An antibody Fv against a Nif11 domain-containing protein

An arginine on one loop of the target, a Nif11 domain-containing protein from Rhodospirillales, is ringed by side chains from both chains of the starting antibody. The structures and outcomes described here all come from computation, and none has been checked by experiment.

Target sequence: MSRENVMKMIAQIEAGEISITELPDKASAADIVKFGKAIGIDFSTDDLGAFLRLRIASAESLPRPWGWPIARELGLVRS

Starting Fv: VH: EVQLVQSGGGLVQPGRSLRLSCTASGFNLIFHGMSWVRQAPGKGLEWVGFIRMKVFGYTTEYAASVKGRFTISRDDSKSIAYLQMNSLKTEDTAVYYCTRKDEKFGYWGQGTLVTVSS VL: DVVMTQSPLSLPVTPGEPASISCRSSQSLVSSDGINNLDWYLQKPGQSPQLLIYLVSNRASGVPDRFSGSGSGTDFTLKISRVEAEDVGVYYCMQKDYGLRITFGPGTKVDIK

Here is the predicted structure of the unmutated complex.
Amino acid sequence: MSRENVMKMIAQIEAGEISITELPDKASAADIVKFGKAIGIDFSTDDLGAFLRLRIASAESLPRPWGWPIARELGLVRS
Amino acid sequence: EVQLVQSGGGLVQPGRSLRLSCTASGFNLIFHGMSWVRQAPGKGLEWVGFIRMKVFGYTTEYAASVKGRFTISRDDSKSIAYLQMNSLKTEDTAVYYCTRKDEKFGYWGQGTLVTVSS
Amino acid sequence: DVVMTQSPLSLPVTPGEPASISCRSSQSLVSSDGINNLDWYLQKPGQSPQLLIYLVSNRASGVPDRFSGSGSGTDFTLKISRVEAEDVGVYYCMQKDYGLRITFGPGTKVDIK
């Protein structure tokens, strides 16, 4: 359910419906959760982690600029 | 279709003020930041400043050349961004563009000429 | 402050021939995800600037494949494999930093000789 909300936010960003350019590239996982909540798309850091893990396992691109830094923060990849 | 339509330019004397408008259509402005860029006659592009979207508190950043004199604002309910230019100098003479910047596309207004001359 | 430079500042070309424009930044443009925050814009005579290449090498929608970009760190290049008359204008590189300032290069005027 809540991982679906991460996917919803990412789809809107990729479609250009929501701007990503105002999130700093040093944004933490908590900052992304806070951004989602502020735009009405609720999810947890665990939901975000599950989404990123799936993208990595599928060899898909991560959301930029924060996707890789957050994957490292959450221990999903080597730094 | 994403469009940015500008208005509000003209000829003014040094020391006076002007407000430029940039009306957005084809997207929801509340989910985007807006930038202003200017181009003096025969010169290159110069970033003026931007305003962040509501979720980031509408905070602003300005180039040193205009900081303290120019104010960027927005009215999301009207889908309009504004550039308030105070204490205008002859060096502020330029075509002013509003632009929405995103990773994969760049949308620019048509430009508005501001001429600051005695 | 990031300073952007371009070379050459004026580039007369013969239609059908290649063209190359260099852009250099005073600081590395590498973001935390390893991607460089460098775009290219074209301003044709009498028009607003238009996005040509984003993030070093990605062509914007509708941009012909004769345009290509490359580079990393502080050094970037825009190439036009076969210049056409419609390619006349001023080419700007632009650095962007998410949530912060942007800076344009001084521009390279491409013209038919």

Numbering is sequential along each chain. Antibody residues carry VH or VL, and unlabeled residues belong to the target. The arginine is R64, and the site also includes the G16 to K26 loop and helical F35, A38 and I39. Each mutant is compared with the baseline, the best design up to that point.

The first mutant combines VH F56Y, VH D102A and VL S32L. VH F56 rests against E22, L23 and F35, VH D102 grazes S19 and T21, and VL S32 hydrogen bonds to D25 and R72. It scores far below the baseline. No reliable binding mode emerges; losing the serine hydroxyl may matter, but the three mutations cannot be separated.

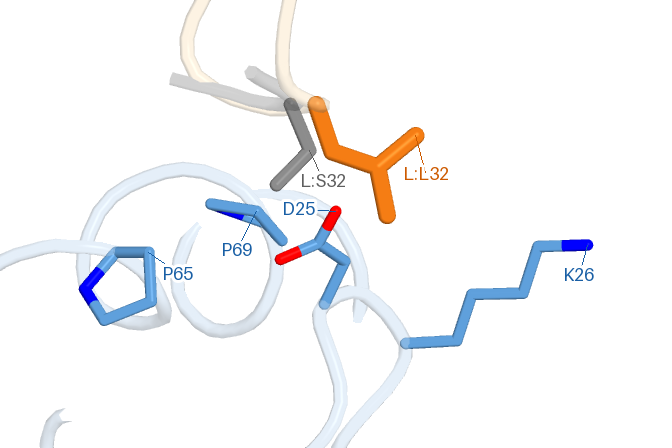
VL S32L near D25, K26, P65 and P69, with the old side chain gray, the new one orange and target residues blue. The close-ups each come from a single predicted structure, whose polar contacts are dashed; only those that persist from model to model count as bonds in the text.

VH F56W enlarges that same ring, while VL G99R replaces a glycine whose backbone bonds to T21. The pair scores level with the baseline and is dropped. The tryptophan reaches P24 and D31 as well, and CDR-H3 gains contacts, but the arginine finds no lasting partner and hydrogen bonds to G16 and D25 are lost. Gains and losses may cancel.

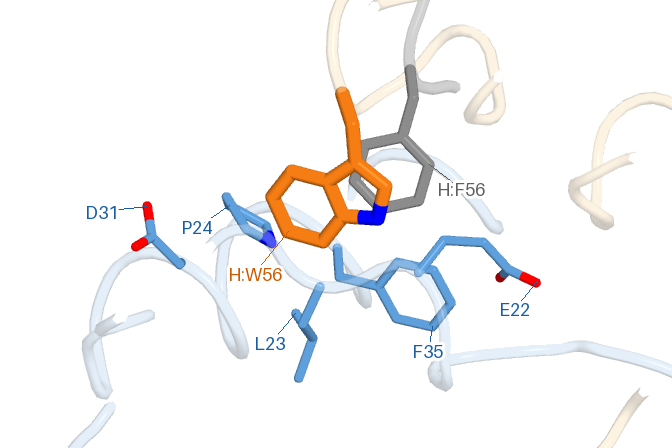
VH F56W beside E22, L23, P24, D31 and F35.

Next come VH M53V, VH F105W and VL D33S. VH M53 lies against E22 and F35, VH F105 brushes G16, and VL D33 forms a salt bridge with R64. The set is computed to be strongly unfavorable, with no dependable pose. Valine may be too short to reach F35, and serine cannot pair charges with R64.

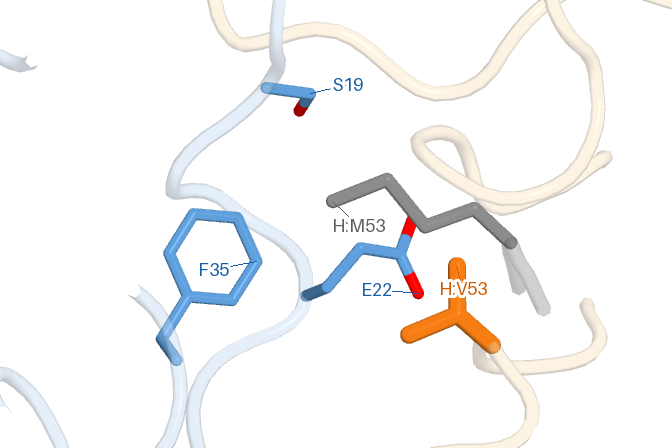
VH M53V with S19, E22 and F35.

VH V55F changes a residue touching F35 and A38. The result is essentially neutral, and the baseline stays. The ring adds K34 to its contacts and CDR-H3 picks up E14 and A15, so there seems to be room here but little reward for filling it.

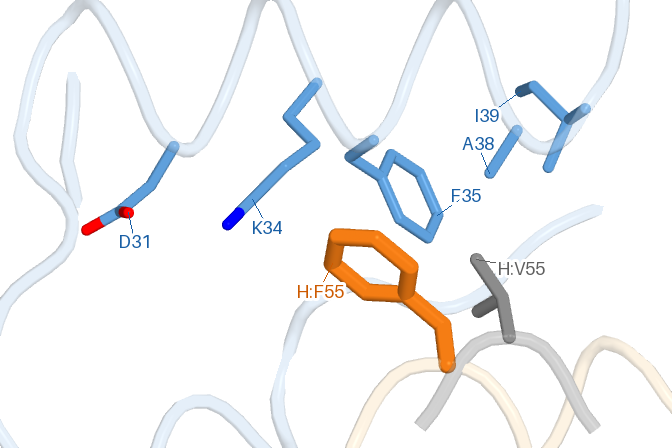
VH V55F near D31, K34, F35, A38 and I39.

VH M53K alters the methionine against E22 and F35, and VH R100L an arginine that only skims G16. Together they score far below the baseline, and the complex cannot be placed with confidence. A charge beside F35 is one plausible cost, though the leucine could also be responsible.

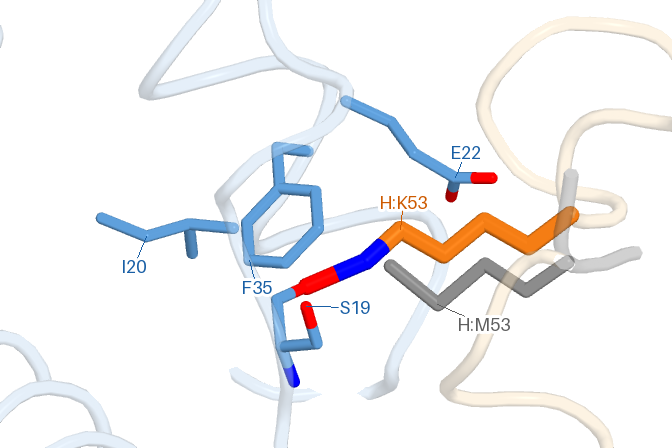
VH M53K among S19, I20, E22 and F35.

Another mutant joins VH G33N, VH M53F and VH E103I. The first two positions bond to E22 through their backbones, and VH E103 forms a salt bridge with R64. This is computed to be very unfavorable, and the pose is uncertain. Added bulk may crowd E22, while isoleucine removes a charge partner of R64.

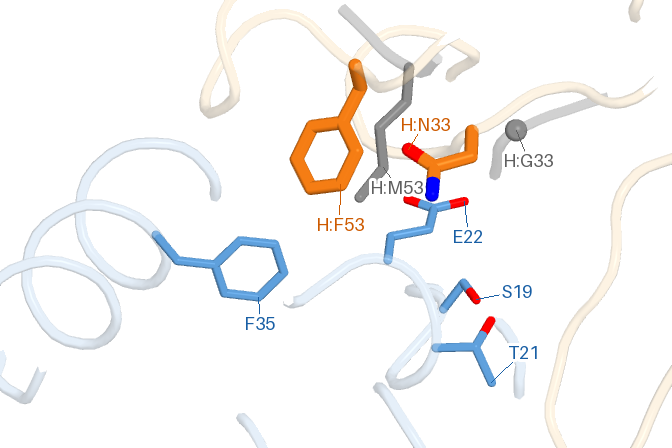
VH M53F and VH G33N around S19, T21, E22 and F35.

VH D102Y, VL S31K and VL D33L replace, respectively, a light contact with S19 and T21, a hydrogen bond to D25 and a salt bridge to R64. The mutant scores well below the baseline and has no trustworthy pose. Trading an acid for leucine and adding a lysine probably makes CDR-L1 a poorer host for R64.

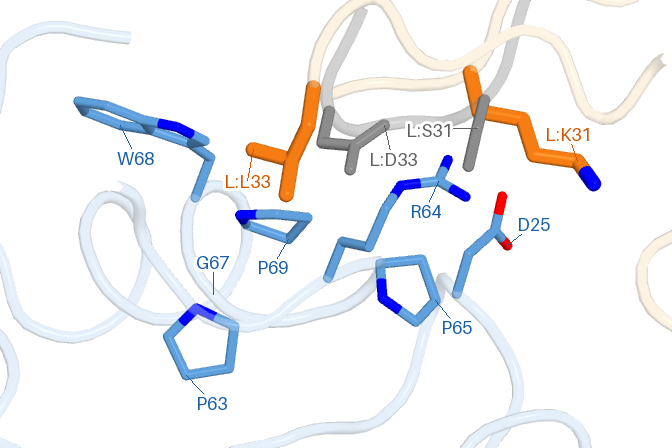
VL D33L and VL S31K, overlaid on the earlier design's pose, near D25, R64, P65 and W68.

VH F31Y is paired with VL S31A. The phenylalanine sits on I18 and I39 and bonds backbone to backbone with S19; the serine hydrogen bonds to D25. The pair is computed to be favorable, and both mutations enter the baseline. Tyrosine keeps the same contacts, while alanine only grazes D25 and R64. That serine's bond appears dispensable, but the contacts do not explain the gain or assign it to either mutation.

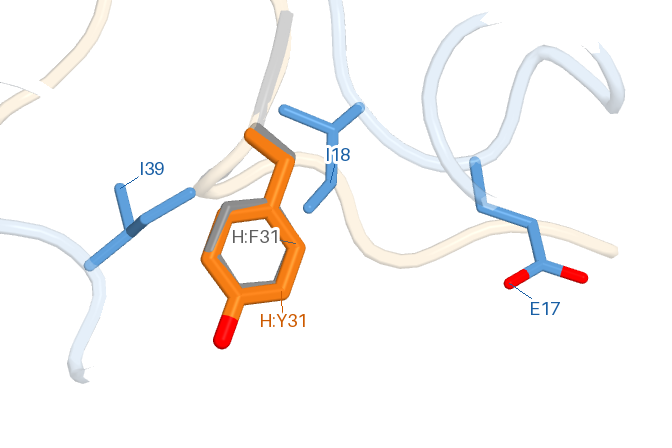
VH F31Y beside E17, I18 and I39.

VH D102Q and VL Y98N follow. The aspartate now lightly touches G16 and S19, and the tyrosine lies against T21, R64 and P65. This mutant scores below the baseline. Glutamine stays marginal, asparagine shifts to L23, P24 and D25, and the VL G99 bond to T21 disappears. Losing aromatic cover over R64 and P65 may contribute.

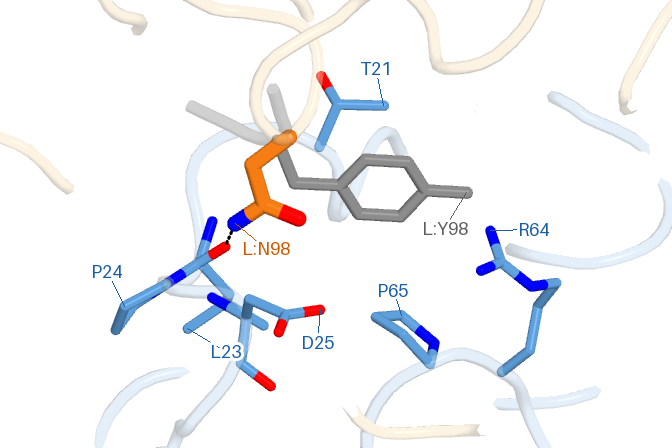
VL Y98N with T21, L23, P24, D25, R64 and P65.

VH D102Q is then made alone, at the same slight contact with G16 and S19. It is computed to be strongly unfavorable, leaving no reliable pose. The aspartate evidently matters more than its contacts suggest, perhaps by shaping CDR-H3, and the previous loss cannot simply be blamed on VL Y98N.

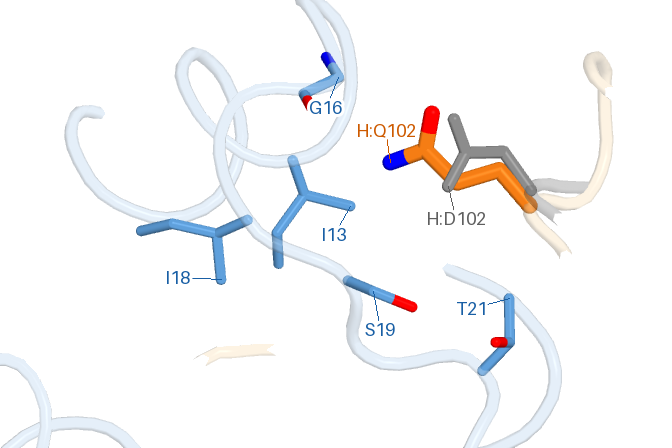
VH D102Q near I13, G16, I18, S19 and T21.

Lysines are introduced by VH R52K, VH M53K and VL S32K. The arginine leans on E22, the methionine on S19, E22 and F35, and the serine bonds to D25. The trio scores far below the baseline. VH K52 still touches E22, and VH K53 forms a salt bridge with it but leaves F35. VL K32 loses the D25 bonds. The new charge pair apparently cannot repay the lost packing and hydrogen bonds.

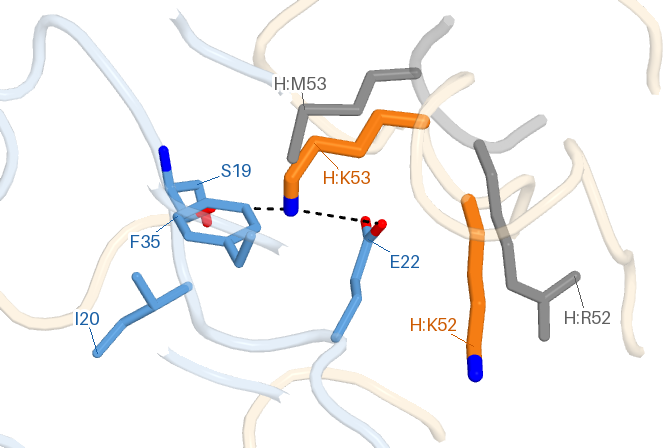
VH M53K and VH R52K with S19, I20, E22 and F35.

VH G106D changes a CDR-H3 residue with no persistent target contact. The mutation is computed to be about neutral and is not kept. The aspartate makes no steady contact either.

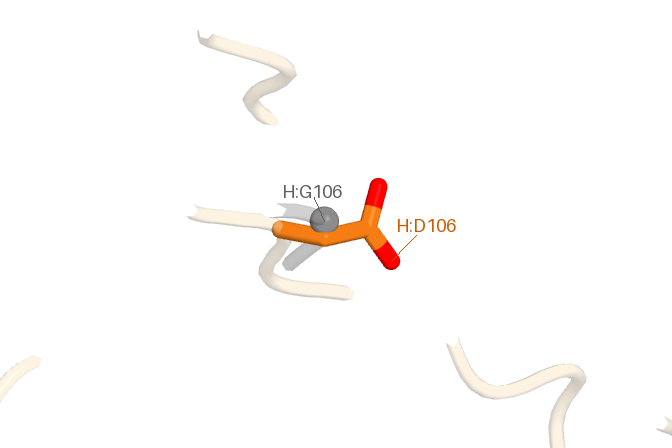
VH G106D, with no target residue close enough to draw.

VH G106D returns alongside VH M34I and VL N36S, all at positions without steady target contact. This combination scores above the baseline, and all three are carried forward. They remain off the interface, but VH D102 gains a hydrogen bond to S19 and VL Y98 leaves R64. An indirect adjustment of the loops seems likely. Since VH G106D alone changed little, the gain probably needs at least one of the other two.

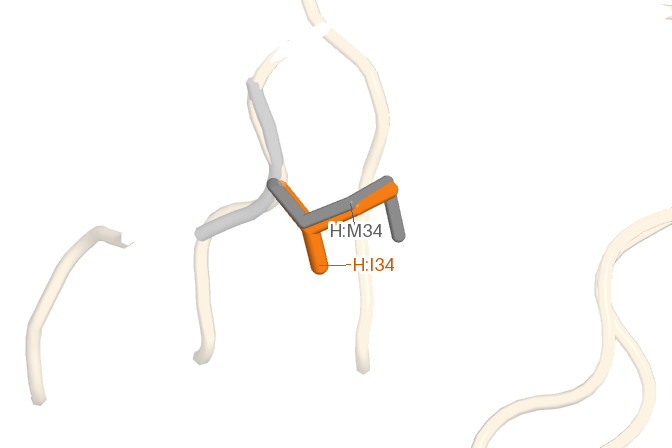
VH M34I, with no target residue near enough to show.

VL L100N replaces a CDR-L3 leucine that has no stable hold on the target. The mutation is computed to be favorable and joins the baseline. Asparagine hydrogen bonds to the T21 backbone and rests against E22. A small amide probably suits this polar loop because it can satisfy an exposed backbone group, which leucine cannot.

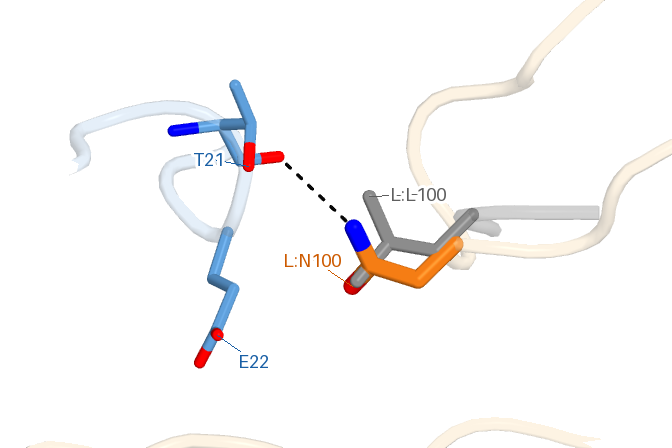
VL L100N next to T21 and E22.

VH H32R changes a histidine that bonds to the E17 backbone and lies against I18 and S19. The mutant scores far below the baseline. Arginine bonds to G16 and S19 instead, but the VH Y31 backbone bond to S19, the VH R100 bond to G16 and the VH F105 contact with A15 all vanish. The longer side chain seems to displace its neighbors.

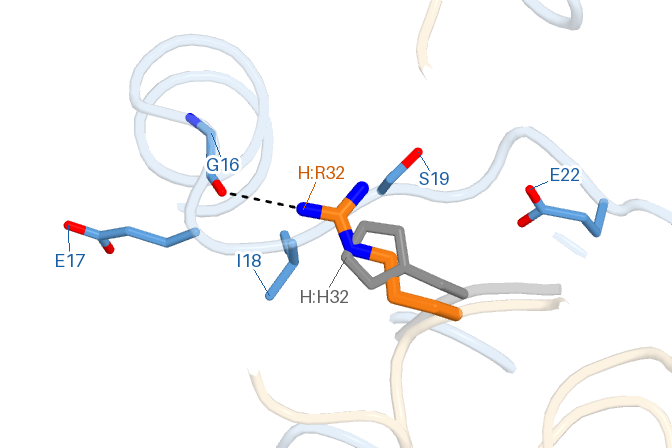
VH H32R, with the old binder overlaid on the new pose, near G16, E17, I18, S19 and E22.

The best design overall carries VH F31Y, M34I and G106D with VL S31A, N36S and L100N. It scores far above the starting Fv, and its predicted interface is confident.

Final Fv: VH: EVQLVQSGGGLVQPGRSLRLSCTASGFNLIYHGISWVRQAPGKGLEWVGFIRMKVFGYTTEYAASVKGRFTISRDDSKSIAYLQMNSLKTEDTAVYYCTRKDEKFDYWGQGTLVTVSS VL: DVVMTQSPLSLPVTPGEPASISCRSSQSLVASDGISNLDWYLQKPGQSPQLLIYLVSNRASGVPDRFSGSGSGTDFTLKISRVEAEDVGVYYCMQKDYGNRITFGPGTKVDIK

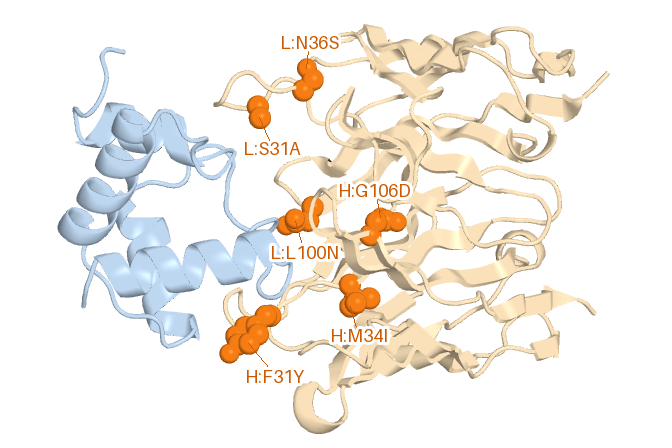
The whole final complex, with the target pale blue, the binder pale orange and side chains that differ from the start as orange spheres.

Against this target, the predictions favor a close fit along the G16 to K26 loop: an aromatic at VH 31 over I18 and I39, histidine at VH 32, aspartate at VH 102 beside S19, and asparagine at VL 100 for the T21 backbone. The best design also covers F35 with nonpolar VH M53, V55 and F56, offers R64 the acids VH E103 and VL D33, and bonds to D25 through VL S32. Support for keeping the methionine, those two acids and the serine comes only from combined mutants.

The predictions argue most directly against arginine at VH 32 and glutamine at VH 102, and more tentatively against lysines aimed at E22 or D25. Larger rings at VH 55 and 56 bring no evident benefit, whereas positions just off the interface are worth exploring.